Side-Chain Requirements for a Minibinder to the Bacterial Ribonuclease P Protein

The protein component of bacterial ribonuclease P presents a chemically mixed site, in which exposed aliphatic and aromatic side chains lie among lysines and arginines. A binder must cover the nonpolar surface without leaving the neighbouring charged and polar groups stranded. The design examined here is a helical minibinder of 89 residues. All structures and effects described are computed, and none has been measured experimentally.

Target sequence: MLPTENRLAKVRDFTLVMTHGIWINGQNITIKVLDLVKNKSYFPKKENTEIFAKQLKIAFTVGLKVSKSAVVRNRIKRQMREVIRLLLKNKRIPSGYFILFVARPSVVGADYAAIQHEVENLLKRAKLLS

Starting binder sequence: DIMEEAEKIFKELKKAFKNKELFKKAIIDLIKMILEYAEDDEEIQEILDELIVLDMKYSNGDSEKEVIELLKLIEKFIKLVSKRYKKDQ

This is the structural model for those sequences.
């Protein structure tokens, strides 16, 4: 599990990324990214804008077209989450973003190393990996 | 009330068939409702995942296929909510 502060789960936060985020496509994985600093005008009025803009929250999605097996879908979700957990532990991802990872159907059959490579490549392309 | 919000989204969807912005609004409204009222329901959470995938597909291009998929997801959601509502209030 990710640290609680890094979980994209609140309705408000999820709504922000779905409404104002930008899709960045990879081969087997796609992300939707909301740059919080660039989107301050959409922040909840109750929030301190400087503190809100320093957050880093991440969620993971695996649709039915990847696999009809919930076991397989949950395995892929856990593998993506573990890659991110380690990157967060090593402070490799900058704050100021809400990020939603979406597995594409082509991800089926990938092992952990392939998922790690794809996630890291996608984050590098998005300039979200240090 | 989840039933009132579902009916509102259905009306929005009828209008969204020809309007890209209304289509996206309907997806987002349904996602909000699922996250707010049905967080612990695994079958309804699968609909959430499919709505996210649908937003991705629709953002990459226009297609009648994506509108049809949205209608099917809304129908499935309504059936699941109705089934759970009938069990007991």
């Amino acid at each position: 599990m990710l640290p609680t502060e890094n979980r994209l789960a609140k309705v408000r936060d999820f709504t922000l990324v779905m409404t104002h985020g930008i899709w960045i496509n990879g081969q087997n994985i796609t992300i939707k990214v909301l740059d919080l600093v660039k989107n301050k005008s959409y922040f909840p009025k109750k929030e301190n804008t400087e503190i809100f803009a320093k957050q880093l929250k991440i969620a993971f999605t695996v649709g039915l077209k990847v696999s009809k097996s919930a076991v397989v879908r949950n395995r892929i979700k856990r593998q993506m989450r573990e890659v991110i957990r380690l990157l967060l532990k090593n402070k490799r991802i900058p704050s100021g973003y809400f990020i939603l990872f979406v597995a594409r159907p082509s991800v089926v059959g990938a092992d952990y190393a392939a998922i790690q490579h794809e996630v890291e490549n996608l984050l590098k392309r998005a300039k979200l990996l240090s | 009330d989840i039933m009132e919000e579902a009916e509102k989204i259905f009306k929005e969807l009828k209008k969204a068939f020809k309007n890209k912005e209304l289509f996206k609004k309907a997806i987002i409204d349904l996602i909000k409702m699922i996250l707010e009222y049905a967080e612990d329901d695994e079958e309804i959470q699968e609909i959430l995942d499919e709505l996210i995938v649908l937003d991705m597909k629709y953002s990459n291009g226009d297609s009648e296929k994506e509108v049809i998929e949205l209608l099917k997801l809304i129908e499935k959601f309504i059936k699941l909510v109705s089934k759970r509502y009938k069990k007991d209030q």

Initially, the binder's second helix lies against target V11, F14, M18 and T19. Its third helix crosses the strand residues W23, T30, T61, L100 and V102 and reaches L64 and R73. Each variant is built on, and compared with, the best design so far. Substitutions always refer to the binder.

1. The substitutions K32→R and L35→F, both in the second helix, are predicted to be beneficial. R32 rests against target V11 as the lysine did. F35 keeps the leucine's contacts with target V11 and F14 and extends to A9 and K10, while binder I31 gains contact with target F14. The broader aromatic surface may explain the gain, although the two changes are not separated. Both are carried forward.

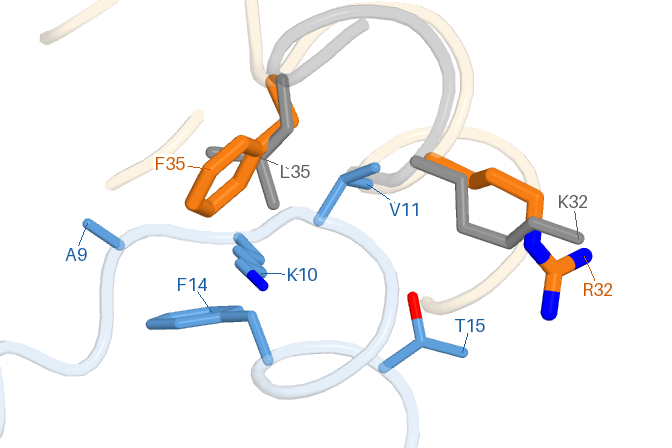
L35→F and K32→R beside target A9, K10, V11, F14 and T15, with old side chains in gray, new ones in orange and target residues in blue. In every panel, a dashed line is a polar contact in that particular model; the text follows the consensus of the predictions, so the two can differ.

2. With E46→D and M56→Y in the third helix, predicted affinity is essentially unchanged. The shorter acid preserves both the salt bridge to target R73 and the contact with L64. The tyrosine still covers target W23 and T30, exchanges V102 for N25, and hydrogen-bonds to R104. These new contacts bring no net advantage in this pairing, and neither substitution is kept.

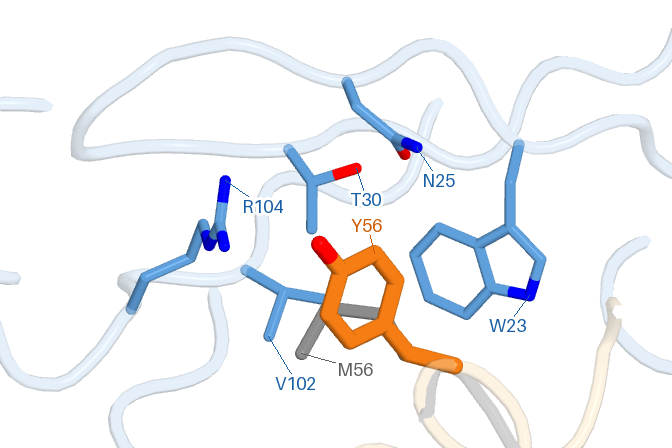
M56→Y near target W23, N25, T30, V102 and R104.

3. Combining E50→S, M56→Y and K57→E raises predicted affinity. S50 gives up the glutamate's hydrogen bond to the backbone of target L64, and Y56 again lies on target W23, N25 and T30. At position 57, a lysine close to target K65 becomes a salt-bridge partner for it. Turning repulsion into attraction is a plausible source of the gain, though it is not isolated. All three substitutions enter the best design so far.

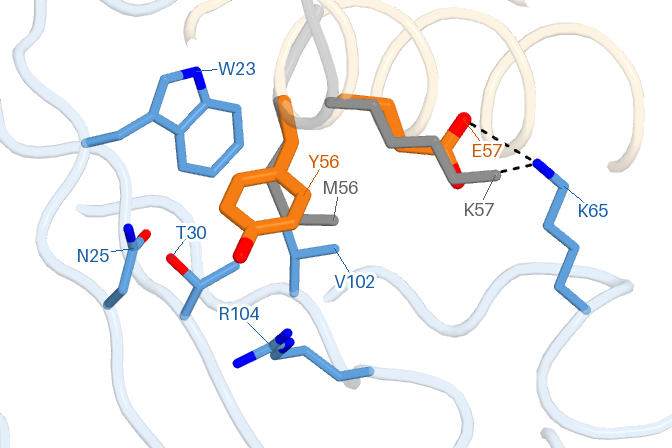
M56→Y and K57→E with target W23, N25, T30, K65 and V102.

4. A variant carrying I31→L, I52→V and D55→S is predicted to be strongly deleterious. L31 loses target F14, and V52 loses both F14 and M18. S55 only grazes target M18 and W23, forfeiting the aspartate's hydrogen bond to W23 and its salt bridge to target K32. Thinning several adjacent contacts at once probably leaves this patch poorly covered, and the variant is discarded.

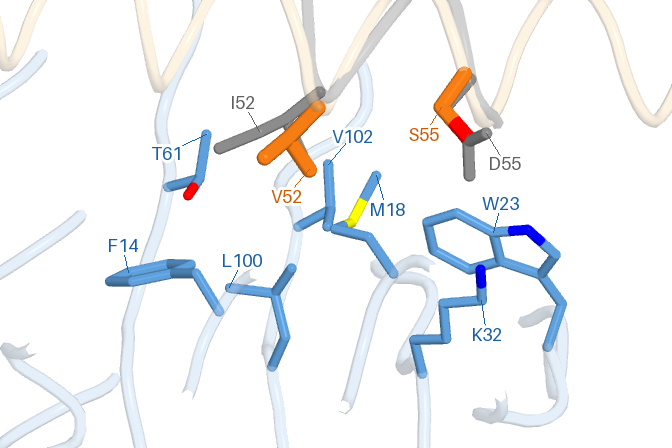
I52→V and D55→S among target F14, M18, W23, K32, T61 and L100.

5. Predicted affinity is lower with I28→L and E36→K in the second helix. Leucine touches target M18 as isoleucine did, whereas K36 loses the glutamate's marginal contact with V11, and binder F35 slips off target A9 and K10. Extra positive charge may be unwelcome beside a basic surface, but the altered shape at position 28 could also contribute. Neither is retained.

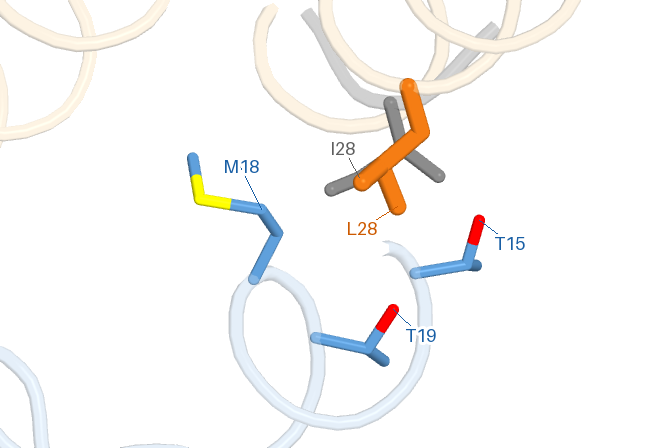
I28→L beside target T15, M18 and T19.

6. Together, R32→L, V53→I and Y56→T cause a large fall in predicted affinity and are rejected. Previously, R32 and V53 made only glancing contacts, while Y56 covered target W23, N25 and T30. The variant cannot be placed reliably on the target, so its contacts offer no explanation. Loss of the large ring at position 56 is one candidate.

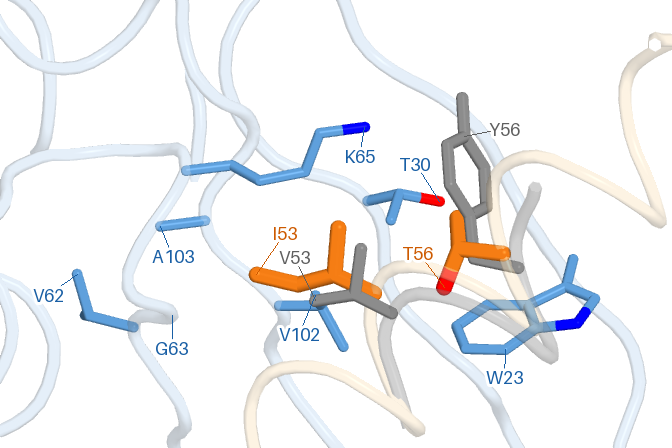
Y56→T and V53→I, shown with target W23, T30, G63 and V102.

7. The pair R32→Q and F35→Q is predicted to be deleterious. Q32 makes closer contact with target V11 and T15 and hydrogen-bonds to the latter. Q35 bonds to the backbone of target A9 and still touches V11 and F14, but covers less than the phenylalanine did. The added hydrogen bonds apparently do not compensate for placing a polar amide on nonpolar surface. R32 and F35 stay.

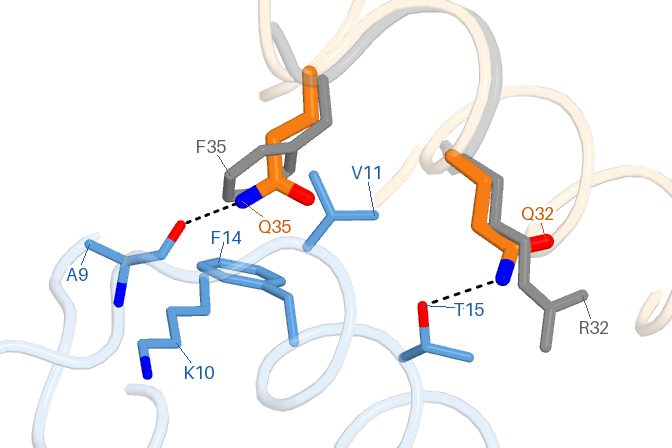
F35→Q and R32→Q near target A9, K10, V11, F14 and T15.

8. Introducing E46→I, V53→I and D55→E gives much lower predicted affinity. I46 still touches target L64 but cannot form a salt bridge with R73. I53 remains peripheral, and E55 keeps the polar bonds to target W23 and K32 while no longer packing against W23. Binder I52 also loses target T61. The missing charge pair is a likely contributor, and the set is dropped.

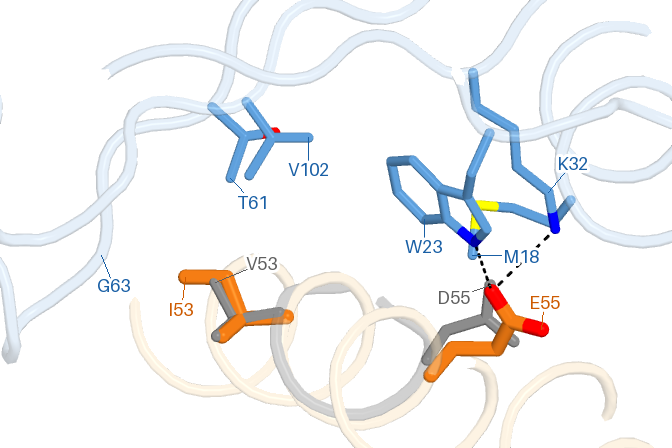
D55→E and V53→I with target M18, W23, K32, T61, G63 and V102.

9. For E21→K with Y56→H, the predicted effect is deleterious. Position 21, in the second helix, has no stable target contact in either form. Histidine keeps target W23 and T30 and hydrogen-bonds to N25, but binder I31 and F35 lose some of their contacts. The smaller ring or the more positive net charge could be responsible, and neither change is adopted.

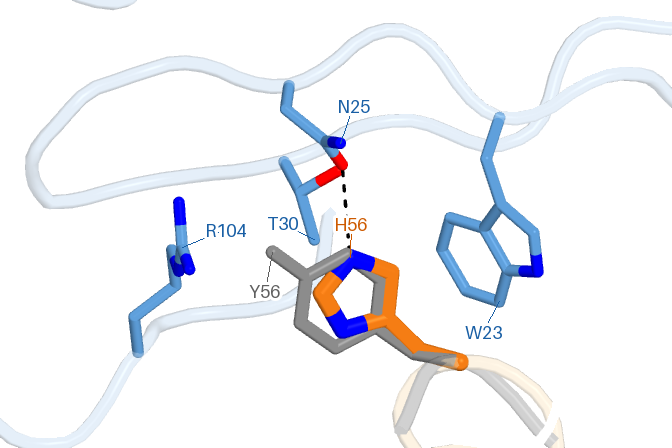
Y56→H beside target W23, N25, T30 and R104.

10. Making D55→S together with N60→Q is predicted to be beneficial. S55 again surrenders the bonds to target W23 and K32, and binder I52 loses target M18 and L100. However, the longer amide of Q60 now hydrogen-bonds to target N25, as does binder Y56, and binder S59 bonds to target W23. This rearranged network seems to outweigh the losses, and it shows that the aspartate is dispensable in this setting. Both substitutions join the best design so far.

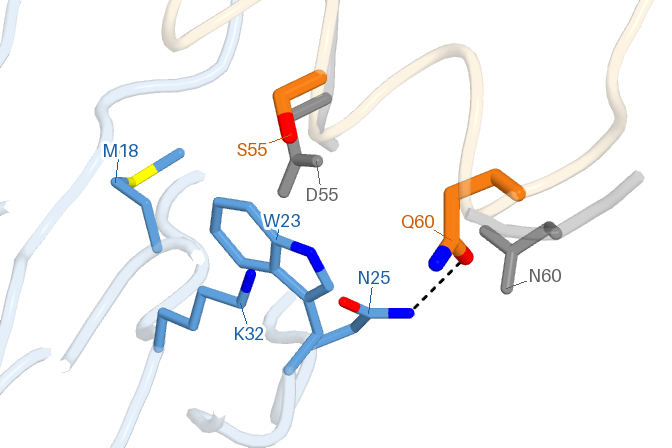
D55→S and N60→Q near target M18, W23, N25 and K32.

11. Predicted affinity declines with V53→L and G61→K. Where valine made only light contact, leucine packs against target K65, V102 and P105. Binder D49 gains a salt bridge to target K77, although binder I52 loses target T61. The mostly richer contacts do not explain the decline. Position 61 lies in a binder loop without stable target contact, where losing glycine's flexibility or adding a positive charge may be costly. The variant is set aside.

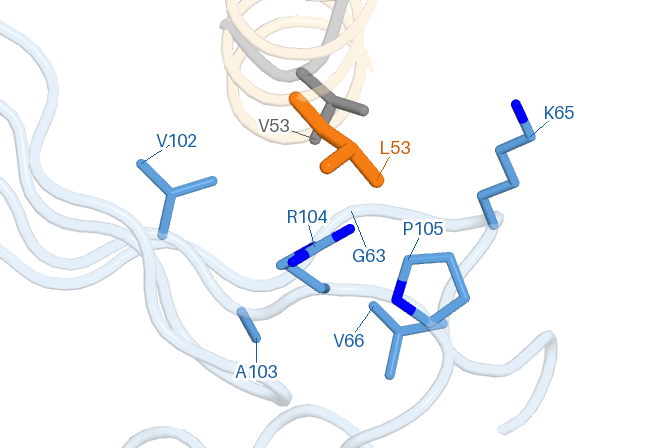
V53→L with target G63, K65, V102 and P105.

12. The combination of R32→Q, E46→P and Y56→M is predicted to be strongly deleterious. Q32 adds contact with target T15, but M56 loses the packing and hydrogen bond to N25. P46 touches target L64 and R73 without forming a salt bridge, and proline may also disturb the third helix. Two polar anchors thus disappear together, probably at considerable cost, and nothing is carried forward.

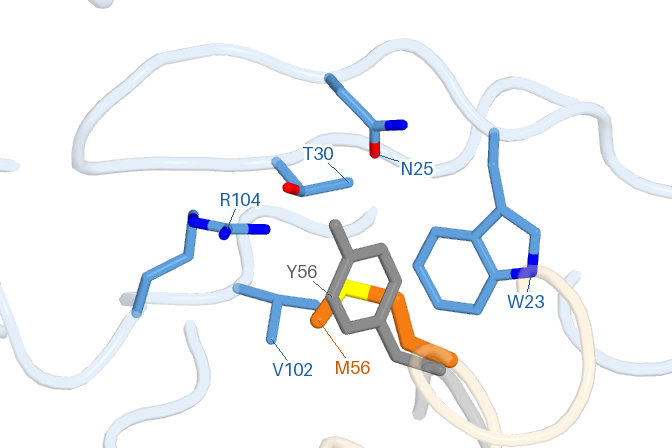
Y56→M beside target W23, N25, T30 and V102.

13. Taken together, F10→H, K15→L and I52→V are predicted to be neutral. The first two lie in the binder's first helix, with no stable target contact before or after. V52 retains target F14 and T61 and adds M18 and L100, while binder F35 loses target A9 and K10. Valine appears tolerable here, but the best design so far is unchanged.

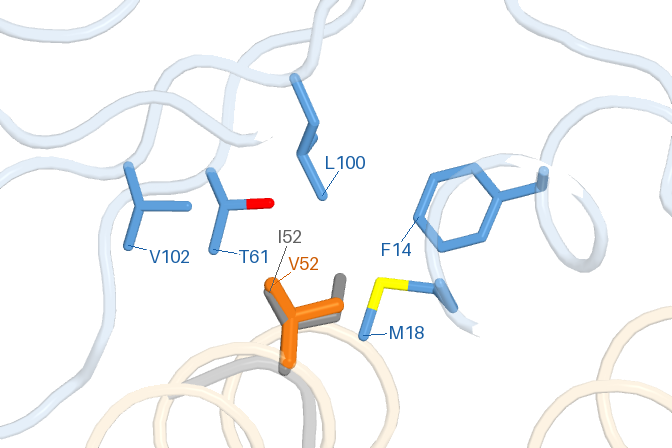
I52→V among target F14, M18, T61 and L100.

14. When I52→V is instead paired with I31→L, predicted affinity is lower. V52 touches the same target residues as in the preceding variant, whereas L31 keeps target F14 but trades M18 for T15. The comparison points to position 31, where leucine's different branching may fit less well. Both isoleucines remain.

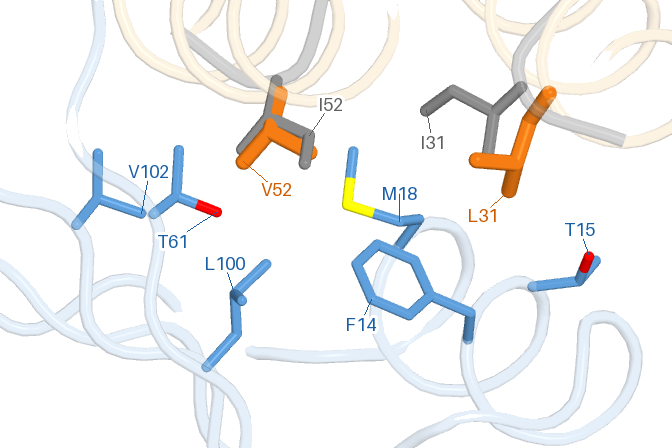
I52→V and I31→L with target F14, T15, M18, T61 and L100.

15. L22→R with I31→L is predicted to be deleterious and is not kept. Position 22, in the second helix, makes no stable target contact, and L31 touches target F14 and M18 just as isoleucine did. The contacts therefore leave the result unexplained. Every variant containing L31 fares worse, which suggests a preference for isoleucine, although the substitution never appears alone.

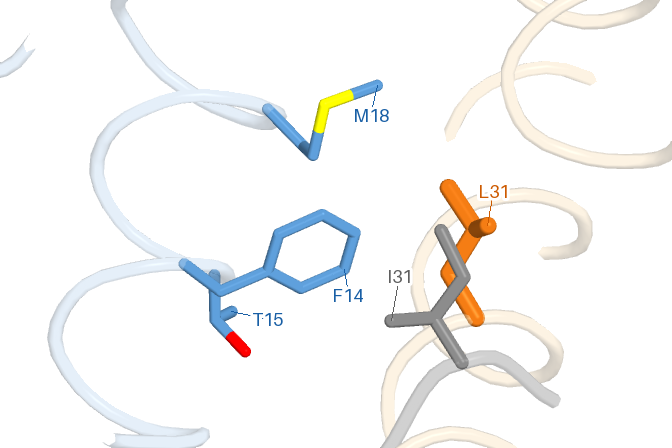
I31→L near target F14, T15 and M18.

16. With I28→T and E46→R, predicted affinity is far lower. Isoleucine packed against target T15 and M18, whereas the smaller, more polar threonine only brushes M18 and T19. R46 keeps target L64 but puts a positive charge beside R73 in place of the salt bridge. Repulsion and reduced packing may both contribute, and the pair is rejected.

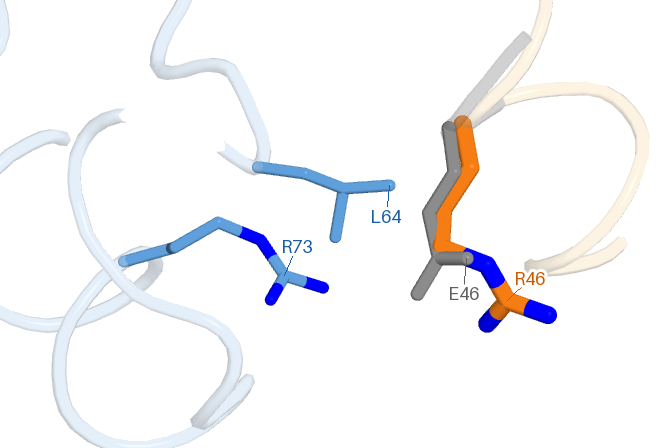
E46→R beside target L64 and R73.

17. The pairing of I52→V and V53→L is predicted to be neutral. V52 adds target M18, L100 and V102 to the isoleucine's contacts, and L53 reaches K65, V102 and P105. Binder F35 meanwhile loses target A9 and K10. A wider set of contacts need not mean higher predicted affinity, and neither substitution is adopted.

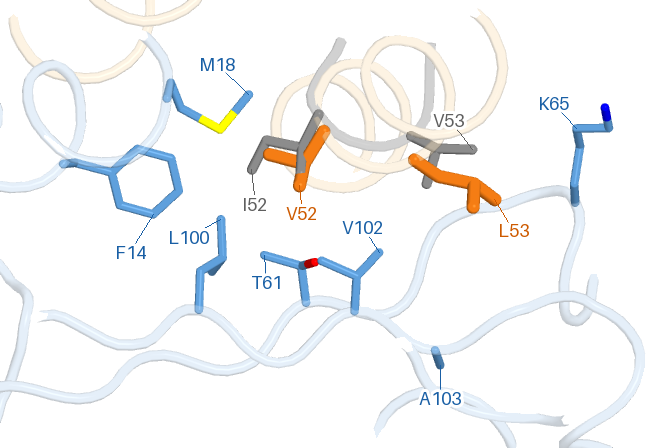
I52→V and V53→L among target F14, M18, T61, K65, L100 and V102.

The best design overall is variant 10, which carries K32→R, L35→F, E50→S, D55→S, M56→Y, K57→E and N60→Q. Its predicted affinity is far higher than that of the starting design, and its interface is modelled with confidence.

Final binder sequence: DIMEEAEKIFKELKKAFKNKELFKKAIIDLIRMIFEYAEDDEEIQEILDSLIVLSYEYSQGDSEKEVIELLKLIEKFIKLVSKRYKKDQ

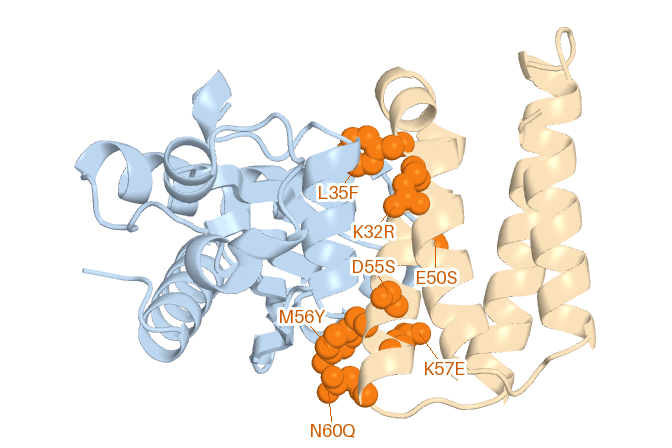
The final complex, with the target in pale blue, the binder in pale orange and the side chains that differ from the start as orange spheres.

For this target, the predictions favor nonpolar coverage of V11, F14, M18 and T61, flanked by matched polar groups. On the binder, this means isoleucine at 28 and 31, phenylalanine at 35 with arginine at 32, and isoleucine or valine at 52. Around target W23 and N25, they favor Y56, S59 and Q60 as hydrogen-bonding partners, accompanied by a small serine at 55. Acidic side chains suit the basic residues, with binder E46, or possibly aspartate, facing target R73, and binder E57 and E69 facing target K65.

The predictions argue against removing the acid at 46, shrinking the ring at 56, placing leucine at 31, or putting polar residues at 28 and 35. Variants that introduce an additional lysine or arginine also fare worse, even when it lies outside the interface. Because all of these substitutions were made in combination, the preferences are inferred from recurring patterns and contacts, and no single position's contribution is established.